The starting design was an antibody Fv modelled against an HMA domain-containing protein from Cyanophyceae, with its heavy chain lying on a helical face of the target and its light chain reaching mainly the adjoining loops. All structures and changes in binding described here were computed, and none was observed in an experiment.

Target sequence: MTLKLSVPSIGCASCIETITKAIQSVDTSAIVTGDPASKSLDIDSQLSEVKIRELIAIAGHKAA

Starting design: VH: EVQLVQSGAEVKKPGASVKVSCKASGYTFTGSVIHWVRQAPGQGLEWIGYIFPGIGMTTYRRKFQGRVTMTADTSTSTVYMELSSLRSEDTAVYYCARQDFLDGIIVGFEYWGQGTLVTVSS VL: DVQVTQSPSSLSASVGDRVTITCRSSQSIDDEYVVNSLSWYLHKPGKAPQLLIYEASNRASGVPDRFSGSGSGTDFTLTISSLQPEDFATYYCQQWRGRTSTFGQGTKVEIK

Predicted starting complex, target first:
């Protein structure tokens, strides 16, 4: 499924890379596209929205 | 059923290192974070850091930076915490604990290992 | 980085008493941009800590309803409405912020 999430704390590419790696460690086929300017992520994954929000939290960020 | 089983007690001399293991079962090992917490005699709980085994990502409390190393072996579902340059102040019970969530909300540490006593004596 | 201070350090109370323990954090839990959470634990000698309260006010599974948490921002309270003999323990608050966590120094509750 595809999710669009607001993540106000992402400020740079390395934040997005950490989040991407966390998600891909559970779903290796996941595609994460981030925009630091708009503070948003587009996530295509087999994981539930709940699990994706948990993985973002593990990476130290909060999805709105 | 989630279980965290730690290695046995250790007696070490000052300046040595100790490596404590925490074997996890009953959940997806690579999808959750394991924290380490210690309690010295007569003292409170002290957070040391965590590891996310899925990518080997670690964060350490600043006090332990440079002396602590956490690793994970996904083939055995085991995390390790190594503390080097031991001092008498490092005498403590060391716990591993799993970070828990409920519907995306942080629940804290509901599952703990049994604790490992590390004694540093001259 | 984050400092968490509990009050009091210890107390003595009788069975049936209302007990209140406070926790103050150097940084507000109300930060919209960073993961932030406040939890309470019970710890008895020889046992692993037991989670009581998460997200400042939610009881963990199996925790009796005499335990309640409240507060926001930097000031938080754990209340035991009617102290029972099994509540003799040390209590800790814990703030999680971003990728790091800090425990308060603990409050020892002794039953007279």
């Amino acid at each position: 499924m595809t999710l669009k999430l607001s993540v106000p704390s992402i400020g740079c590419a390395s934040c997005i890379e950490t989040i991407t790696k966390a998600i891909q460690s559970v779903d290796t086929s996941a595609i994460v596209t981030g925009d630091p300017a708009s503070k948003s992520l587009d996530i295509d994954s087999q994981l539930s929205e709940v699990k994706i929000r948990e993985l973002i939290a593990i990476a130290g960020h909060k999805a709105a | 059923e989630v279980q965290l089983v730690q290695s046995g007690a250790e007696v070490k001399k000052p300046g040595a290192s100790v490596k404590v293991s925490c074997k996890a079962s009953g959940y997806t090992f690579t999808g959750s974070v394991i924290h380490w917490v210690r309690q010295a005699p007569g003292q409170g709980l002290e957070w040391i850091g965590y590891i996310f085994p899925g990518i080997g990502m670690t964060t350490y409390r600043r006090k332990f930076q440079g002396r602590v190393t956490m690793t994970a072996d996904t083939s055995t579902s085991t995390v390790y915490m190594e503390l080097s340059s031991l001092r008498s102040e490092d005498t403590a019970v060391y716990y591993c604990a799993r970070q828990d969530f409920l519907d995306g909300i942080i629940v804290g540490f509901e599952y703990w290992g049994q604790g490992t006593l590390v004694t540093v004596s001259s | 980085d984050v400092q968490v201070t509990q009050s009091p350090s210890s107390l003595s109370a009788s069975v049936g008493d209302r007990v209140t323990i406070t926790c103050r954090s150097s940084q507000s839990i109300d930060d919209e941009y960073v993961v932030n959470s406040l939890s309470w634990y019970l710890h008895k000698p020889g046992k692993a800590p037991q989670l009581l309260i998460y997200e400042a006010s939610n009881r963990a599974s199996g925790v009796p309803d005499r335990f309640s948490g409240s507060g926001s921002g930097t000031d938080f309270t754990l209340t035991i409405s009617s102290l029972q003999p099994e509540d003799f323990a040390t209590y800790y608050c814990q703030q999680w912020r971003g990728r790091t966590s800090t425990f308060g120094q603990g409050t020892k509750v002794e039953i007279k």

Binder residues carry the prefix H: for the heavy chain or L: for the light chain, and residues without a prefix belong to the target. Numbering is sequential along each chain and follows no antibody scheme.

The interface centred on I58, which lay against H:V33 of CDR-H1, H:F52 and H:M57 of CDR-H2, and H:F101 of CDR-H3, while H:Y50 hydrogen-bonded to its backbone. H:F52 also met A22, H:I55 rested on K21, and H:F101 extended over E54 and A57. The backbones of H:G31 and H:G104 formed hydrogen bonds with K51 and E54, respectively. In CDR-L1, L:Y33 sat against P8 and made a backbone hydrogen bond to S9, and L:V35 covered A57, G60, H61 and K62. L:R99 of CDR-L3 lay along A59 and G60. Each round applied one or more swaps to the baseline, meaning the best design up to that point.

In round 1, H:G31->E in CDR-H1 was predicted to be beneficial. Glycine had reached K51 only through its backbone, whereas glutamate formed a salt bridge with the lysine and also lay against V26. The side chain probably suited this spot because it offered a negative tip to K51 and a short aliphatic stem to the nonpolar surface nearby. The gain came even though L:Y33 lost its hydrogen bond to S9 and L:V35 lost contact with K62. The swap was carried forward.

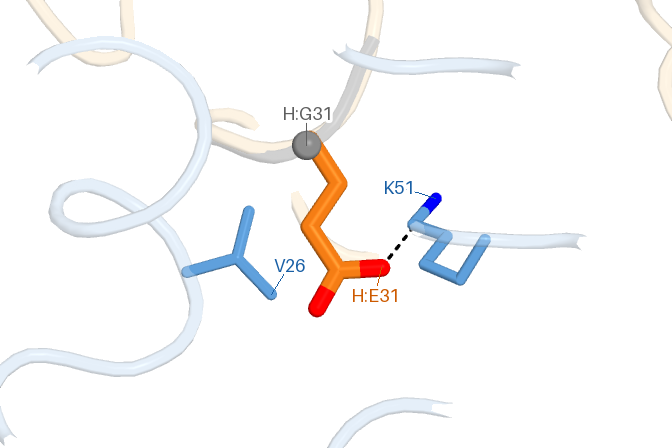
H:G31->E is shown beside V26 and K51, with the old side chain in gray, the new one in orange and the target's residues in blue. These views use one predicted model apiece and draw its polar contacts as dashes; the text goes by what most predictions agree on, which may be fewer bonds.

Round 2 introduced L:Y33->D in CDR-L1, which was predicted to be neutral. Aspartate stayed against P8, as tyrosine had, and the backbone hydrogen bond to S9 returned. The aromatic ring thus seemed dispensable, although the recovered bond might have offset a cost of removing it. The baseline kept its tyrosine.

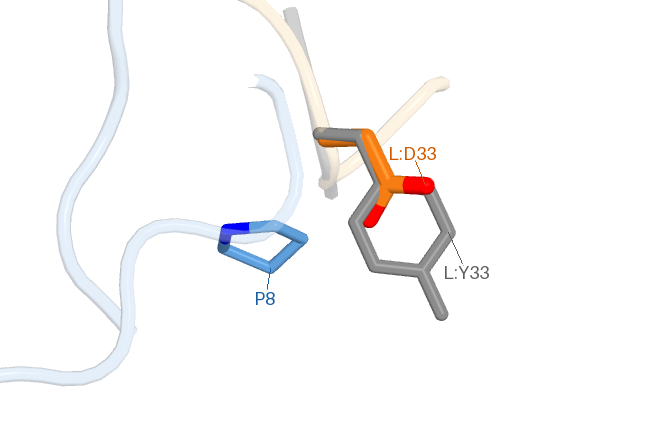
L:Y33->D is shown next to the target's P8.

The pair H:V33->A/H:G54->P, in round 3, gave a better predicted binder. In CDR-H1, alanine only grazed I58, where valine had made firm contact. In CDR-H2, proline settled against S25, which glycine had scarcely reached, and nearby H:M57 gained contact with A59. Proline adds nonpolar surface and restricts a backbone that glycine leaves flexible, so it may have steadied the loop against the helix. The smaller alanine might also have let the surfaces adjust, and the two effects could not be separated. Both swaps entered the baseline.

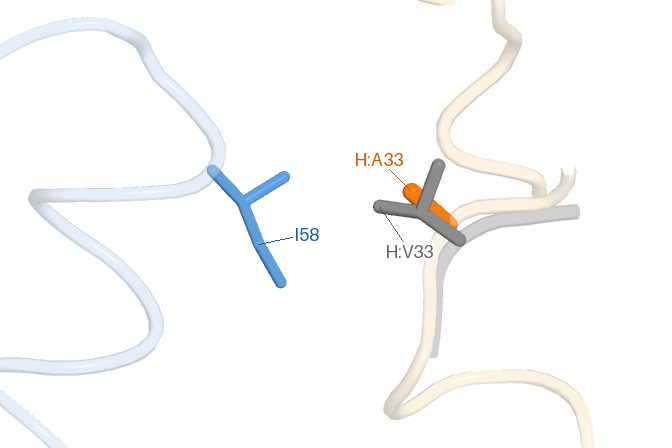
A close-up shows H:V33->A with the target's I58.

In round 4, H:M57->W in CDR-H2 was predicted to diminish binding. Methionine had lain against I58 and A59. Tryptophan kept A59 and reached T18, but gave up I58. The rigid indole apparently could not follow the surface around that central isoleucine as a slender, flexible methionine could, and the new contact did not compensate. The swap was discarded.

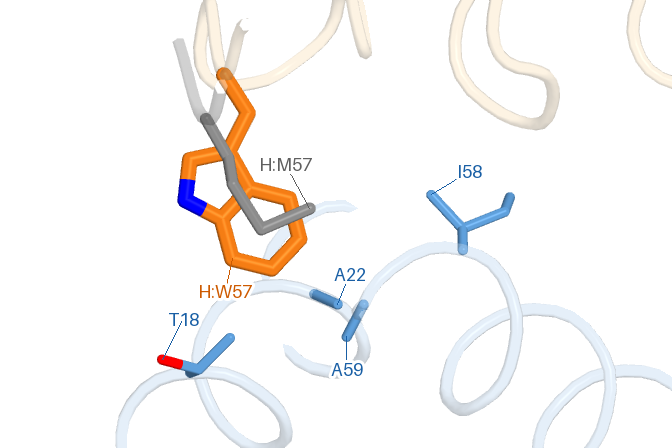
H:M57->W is shown among T18, A22, I58 and A59.

Round 5 combined H:P54->G/L:I29->V and was predicted to be deleterious. Restoring glycine reduced the contact with S25 to a glancing one, while the CDR-L1 position had no lasting contact with the target as either isoleucine or valine. The result agreed with a useful role for the proline, as suspected in round 3, but an indirect effect of the light-chain swap on its own loop remained possible. Neither swap was kept.

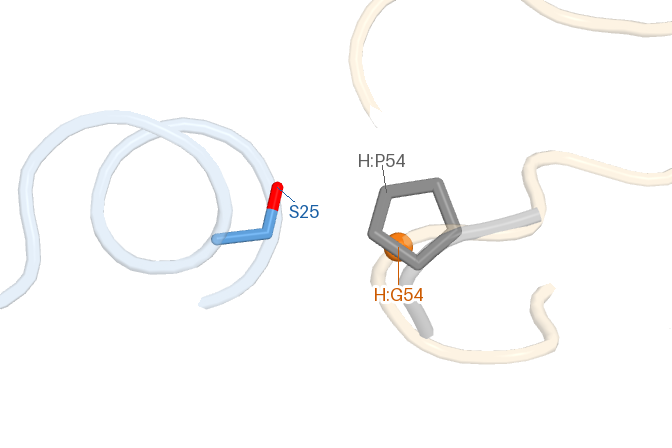
H:P54->G is shown beside the target's S25.

L:N36->S, tested in round 6, was predicted to be harmless. Neither of these small polar residues engaged the target steadily from this CDR-L1 position. The neighbouring L:V35 lost its contact with A57 at no evident cost, which suggested that this contact contributed little. The baseline was unchanged.

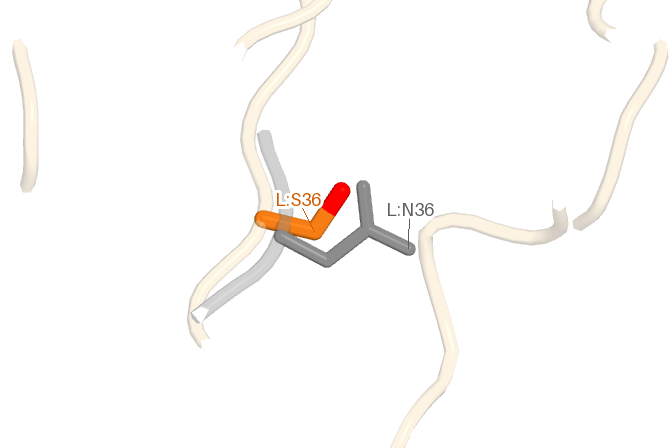
L:N36->S is shown with no target residue near enough to be drawn.

In round 7, H:I55->Y/H:M57->N produced a far poorer predicted binder. In the baseline, H:I55 lay against both K21 and A22, but tyrosine retained only K21. Asparagine lost methionine's contacts with I58 and A59 and merely brushed T18. CDR-H2 therefore gave up nonpolar contact on both helices, a plausible cause of the large decline. A short polar amide is a poor match for isoleucine and alanine side chains, though the share owed to each swap was unresolved. Both were dropped.

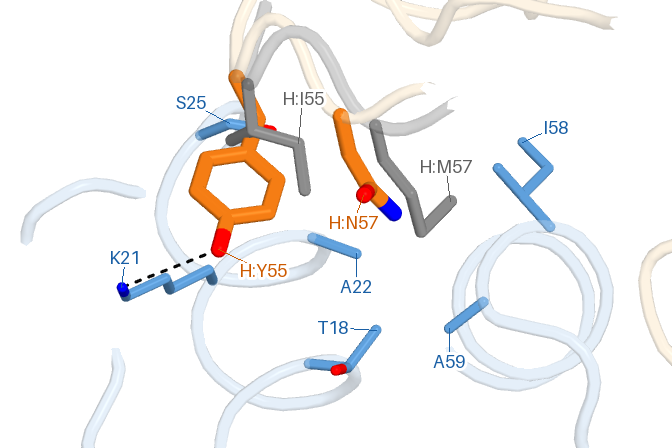
H:I55->Y/H:M57->N is shown with T18, K21, A22, S25, I58 and A59.

Round 8 made the CDR-H2 swaps H:Y50->H/H:P54->Y, which together were predicted to be strongly harmful. The shorter histidine lost the hydrogen bond to the backbone of I58 and kept only marginal contact with that residue. The tyrosine that replaced proline still lay against S25, so any cost there more likely came from added bulk or lost loop rigidity than from a missing contact. This round alone could not assign the decline to either position, and the baseline stood.

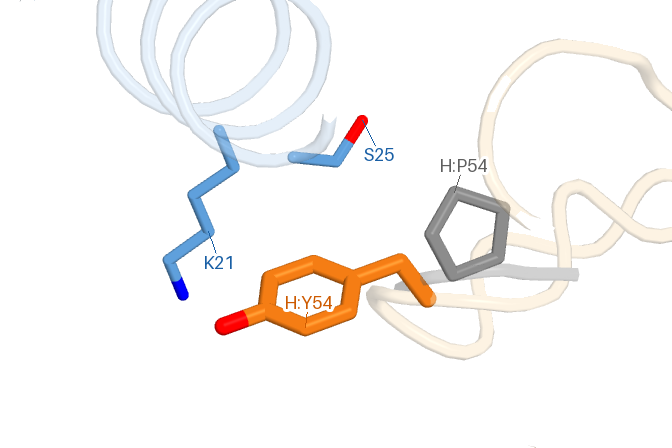
A close-up shows H:P54->Y with K21 and S25.

Round 9 repeated L:Y33->D, now on the baseline containing H:A33 and H:P54, and the swap was again predicted to be neutral. Aspartate held the contact with P8, this time without restoring the hydrogen bond to S9. The similar outcome with and without that bond suggested that neither it nor the ring mattered much. The swap was not adopted.

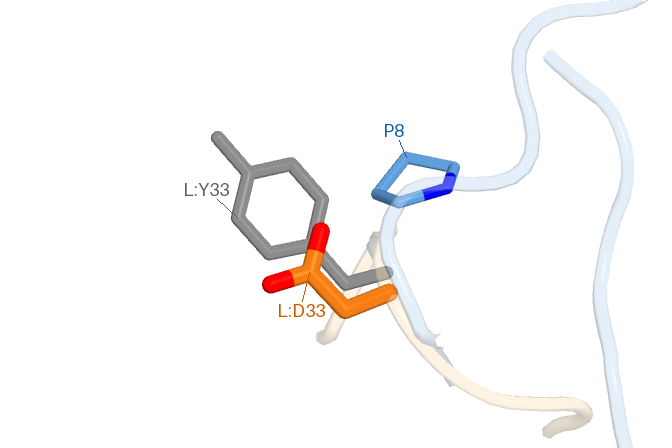
L:Y33->D is drawn together with the target's P8.

With H:F101->Y in round 10, the design became a poorer predicted binder. The CDR-H3 phenylalanine had spanned E54, A57 and I58. Tyrosine kept E54 and I58 but lost A57, and H:M57 came away from A59. Since the residues differ only by a hydroxyl, the site appeared to fit the plain ring closely, leaving little room for a polar addition that is costly to bury. Phenylalanine was retained.

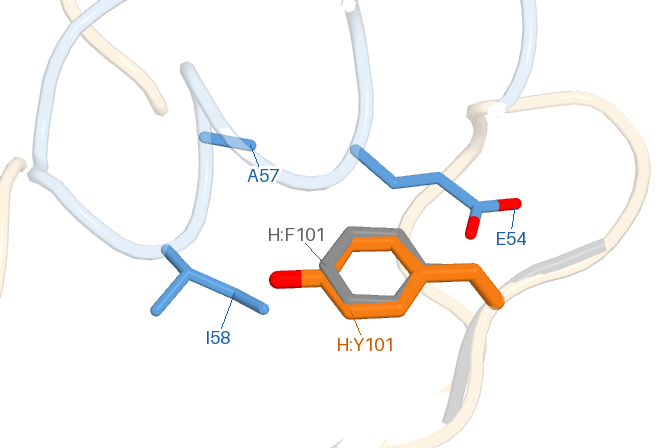
H:F101->Y is shown against E54, A57 and I58.

In round 11, H:Y50->F/L:G98->Q was predicted to be deleterious. Lacking the hydroxyl, phenylalanine could not hydrogen-bond to the backbone of I58 and only skimmed that residue. In CDR-L3, glycine had been in faint contact with G60, and glutamine made similarly faint contact with A57 and G60. The lost bond was one possible cause, and another was strain from replacing a loop glycine, which can adopt backbone shapes unfavorable for other residues. The pair was set aside.

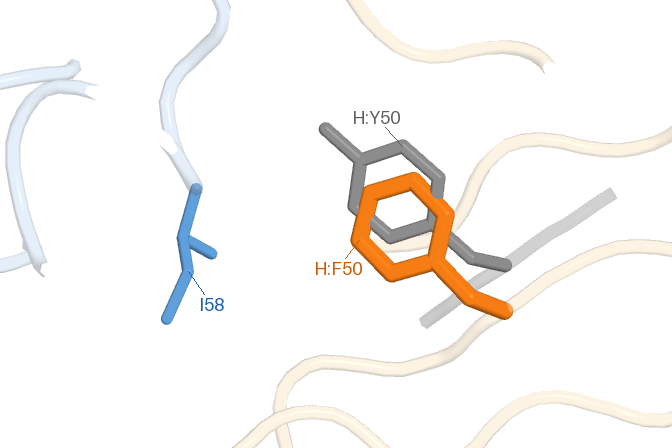
H:Y50->F is shown next to the target's I58.

Round 12 tested L:V34->E in CDR-L1, and predicted binding was essentially unchanged. Valine and glutamate alike only just reached K62, and no salt bridge formed. In contrast to round 1, placing an acid near a lysine brought no gain, perhaps because charges that remain loosely associated are largely screened by water. Valine stayed in the baseline.

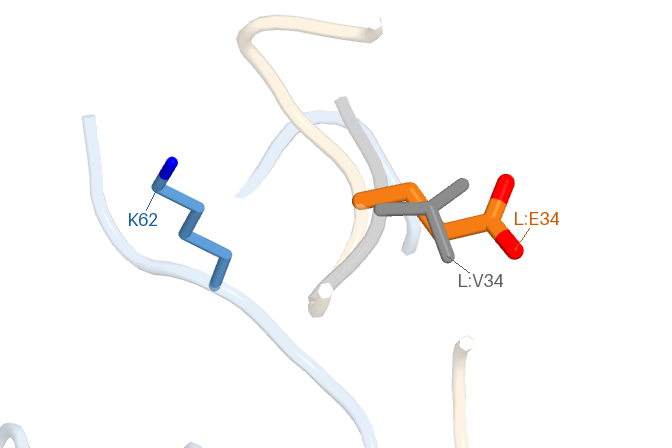
L:V34->E is shown with the target's K62.

The swaps of round 13, H:F52->I/H:F101->R, were predicted to diminish binding sharply. H:F52 had bridged A22, L55 and I58, whereas isoleucine reached only I58. Arginine stayed against E54 and formed a salt bridge with it, but lost A57 and I58 and brought its positive charge close to K51. H:E31 also lost both its salt bridge with K51 and its contact with V26. Within CDR-H2, H:I55 shifted from K21 to S25, and H:M57 picked up K21 and A22. The new contacts apparently could not make up for removing both rings and disturbing the existing charge pair. Neither swap was carried forward.

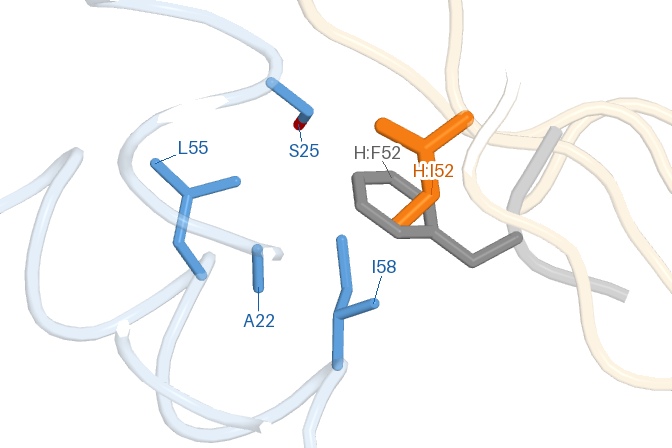
H:F52->I is shown among A22, S25, L55 and I58.

In round 14, H:Y50->P was predicted to be neutral. Proline made no stable contact with the target, so the hydrogen bond to the backbone of I58 vanished without a clear penalty. Loss of that bond was therefore an insufficient explanation for rounds 8 and 11. The accompanying swaps, or effects particular to histidine and phenylalanine, may have been responsible, and the contacts did not settle which. The baseline retained H:Y50.

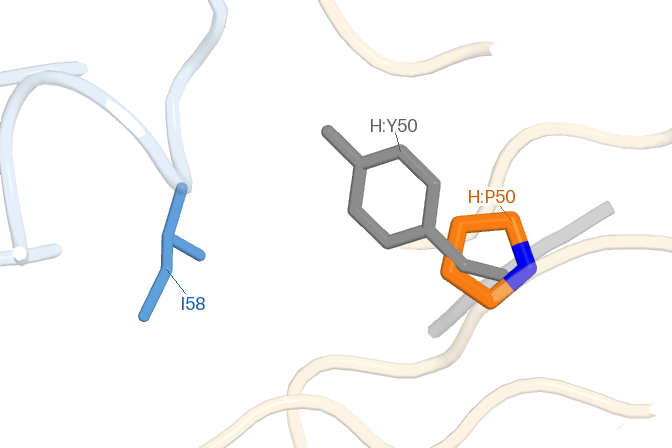
A close-up shows H:Y50->P with the target's I58.

Round 15 paired H:Q99->L/L:W96->I and was predicted to boost binding. In CDR-H3, glutamine had made no lasting contact with the target, and leucine came just within reach of I58. The CDR-L3 position had no steady contact either before or after. So small a change in contacts did not explain the gain. A more nonpolar rim around I58 or a better fit between the two CDR3 loops was conceivable, but neither swap was tested alone. Both were adopted.

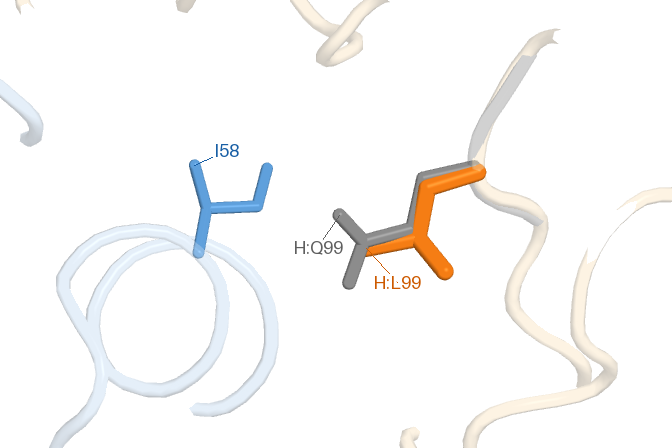
H:Q99->L is shown beside the target's I58.

The best design overall came from round 15 and carried H:G31->E/H:V33->A/H:G54->P/H:Q99->L/L:W96->I. It was a far better predicted binder than the starting design, and its interface was modelled with confidence.

Final design: VH: EVQLVQSGAEVKKPGASVKVSCKASGYTFTESAIHWVRQAPGQGLEWIGYIFPPIGMTTYRRKFQGRVTMTADTSTSTVYMELSSLRSEDTAVYYCARLDFLDGIIVGFEYWGQGTLVTVSS VL: DVQVTQSPSSLSASVGDRVTITCRSSQSIDDEYVVNSLSWYLHKPGKAPQLLIYEASNRASGVPDRFSGSGSGTDFTLTISSLQPEDFATYYCQQIRGRTSTFGQGTKVEIK

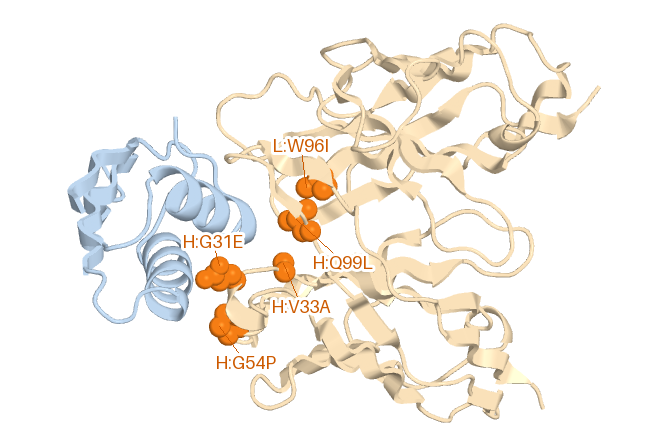
The whole final complex is shown with the target in pale blue, the binder in pale orange and the side chains that differ from the start as orange spheres.

Taken together, the predictions favored a close-fitting nonpolar cover over I58 and its helical neighbours, supplied mostly by the heavy chain. This meant a plain aromatic ring at H:F101 over E54, A57 and I58, and a flexible hydrophobic chain at H:M57 against I58 and A59. Beside this patch they favored an acid, H:E31, paired with K51. Single swaps supported each of these preferences. Evidence from paired swaps pointed less directly to an aromatic H:F52 spanning A22, L55 and I58, an aliphatic H:I55 on K21 and A22, and a rigid H:P54 at S25. H:A33, H:L99 and L:I96 were likewise favored only as members of pairs.

The light chain covered the region from A57 to H61 through L:V35 and L:R99, which were never varied, and H:G104, with its backbone bond to E54, was also untested. The swaps tried at L:Y33, L:V34 and L:N36 made little difference, and the hydrogen bond from H:Y50 appeared dispensable, at least with proline in its place. The predictions disfavored a bulky ring at H:M57 and an added hydroxyl at H:F101, as well as combinations that removed H:P54 or traded nonpolar contact around I58 for polar or charged side chains, even when a new salt bridge resulted.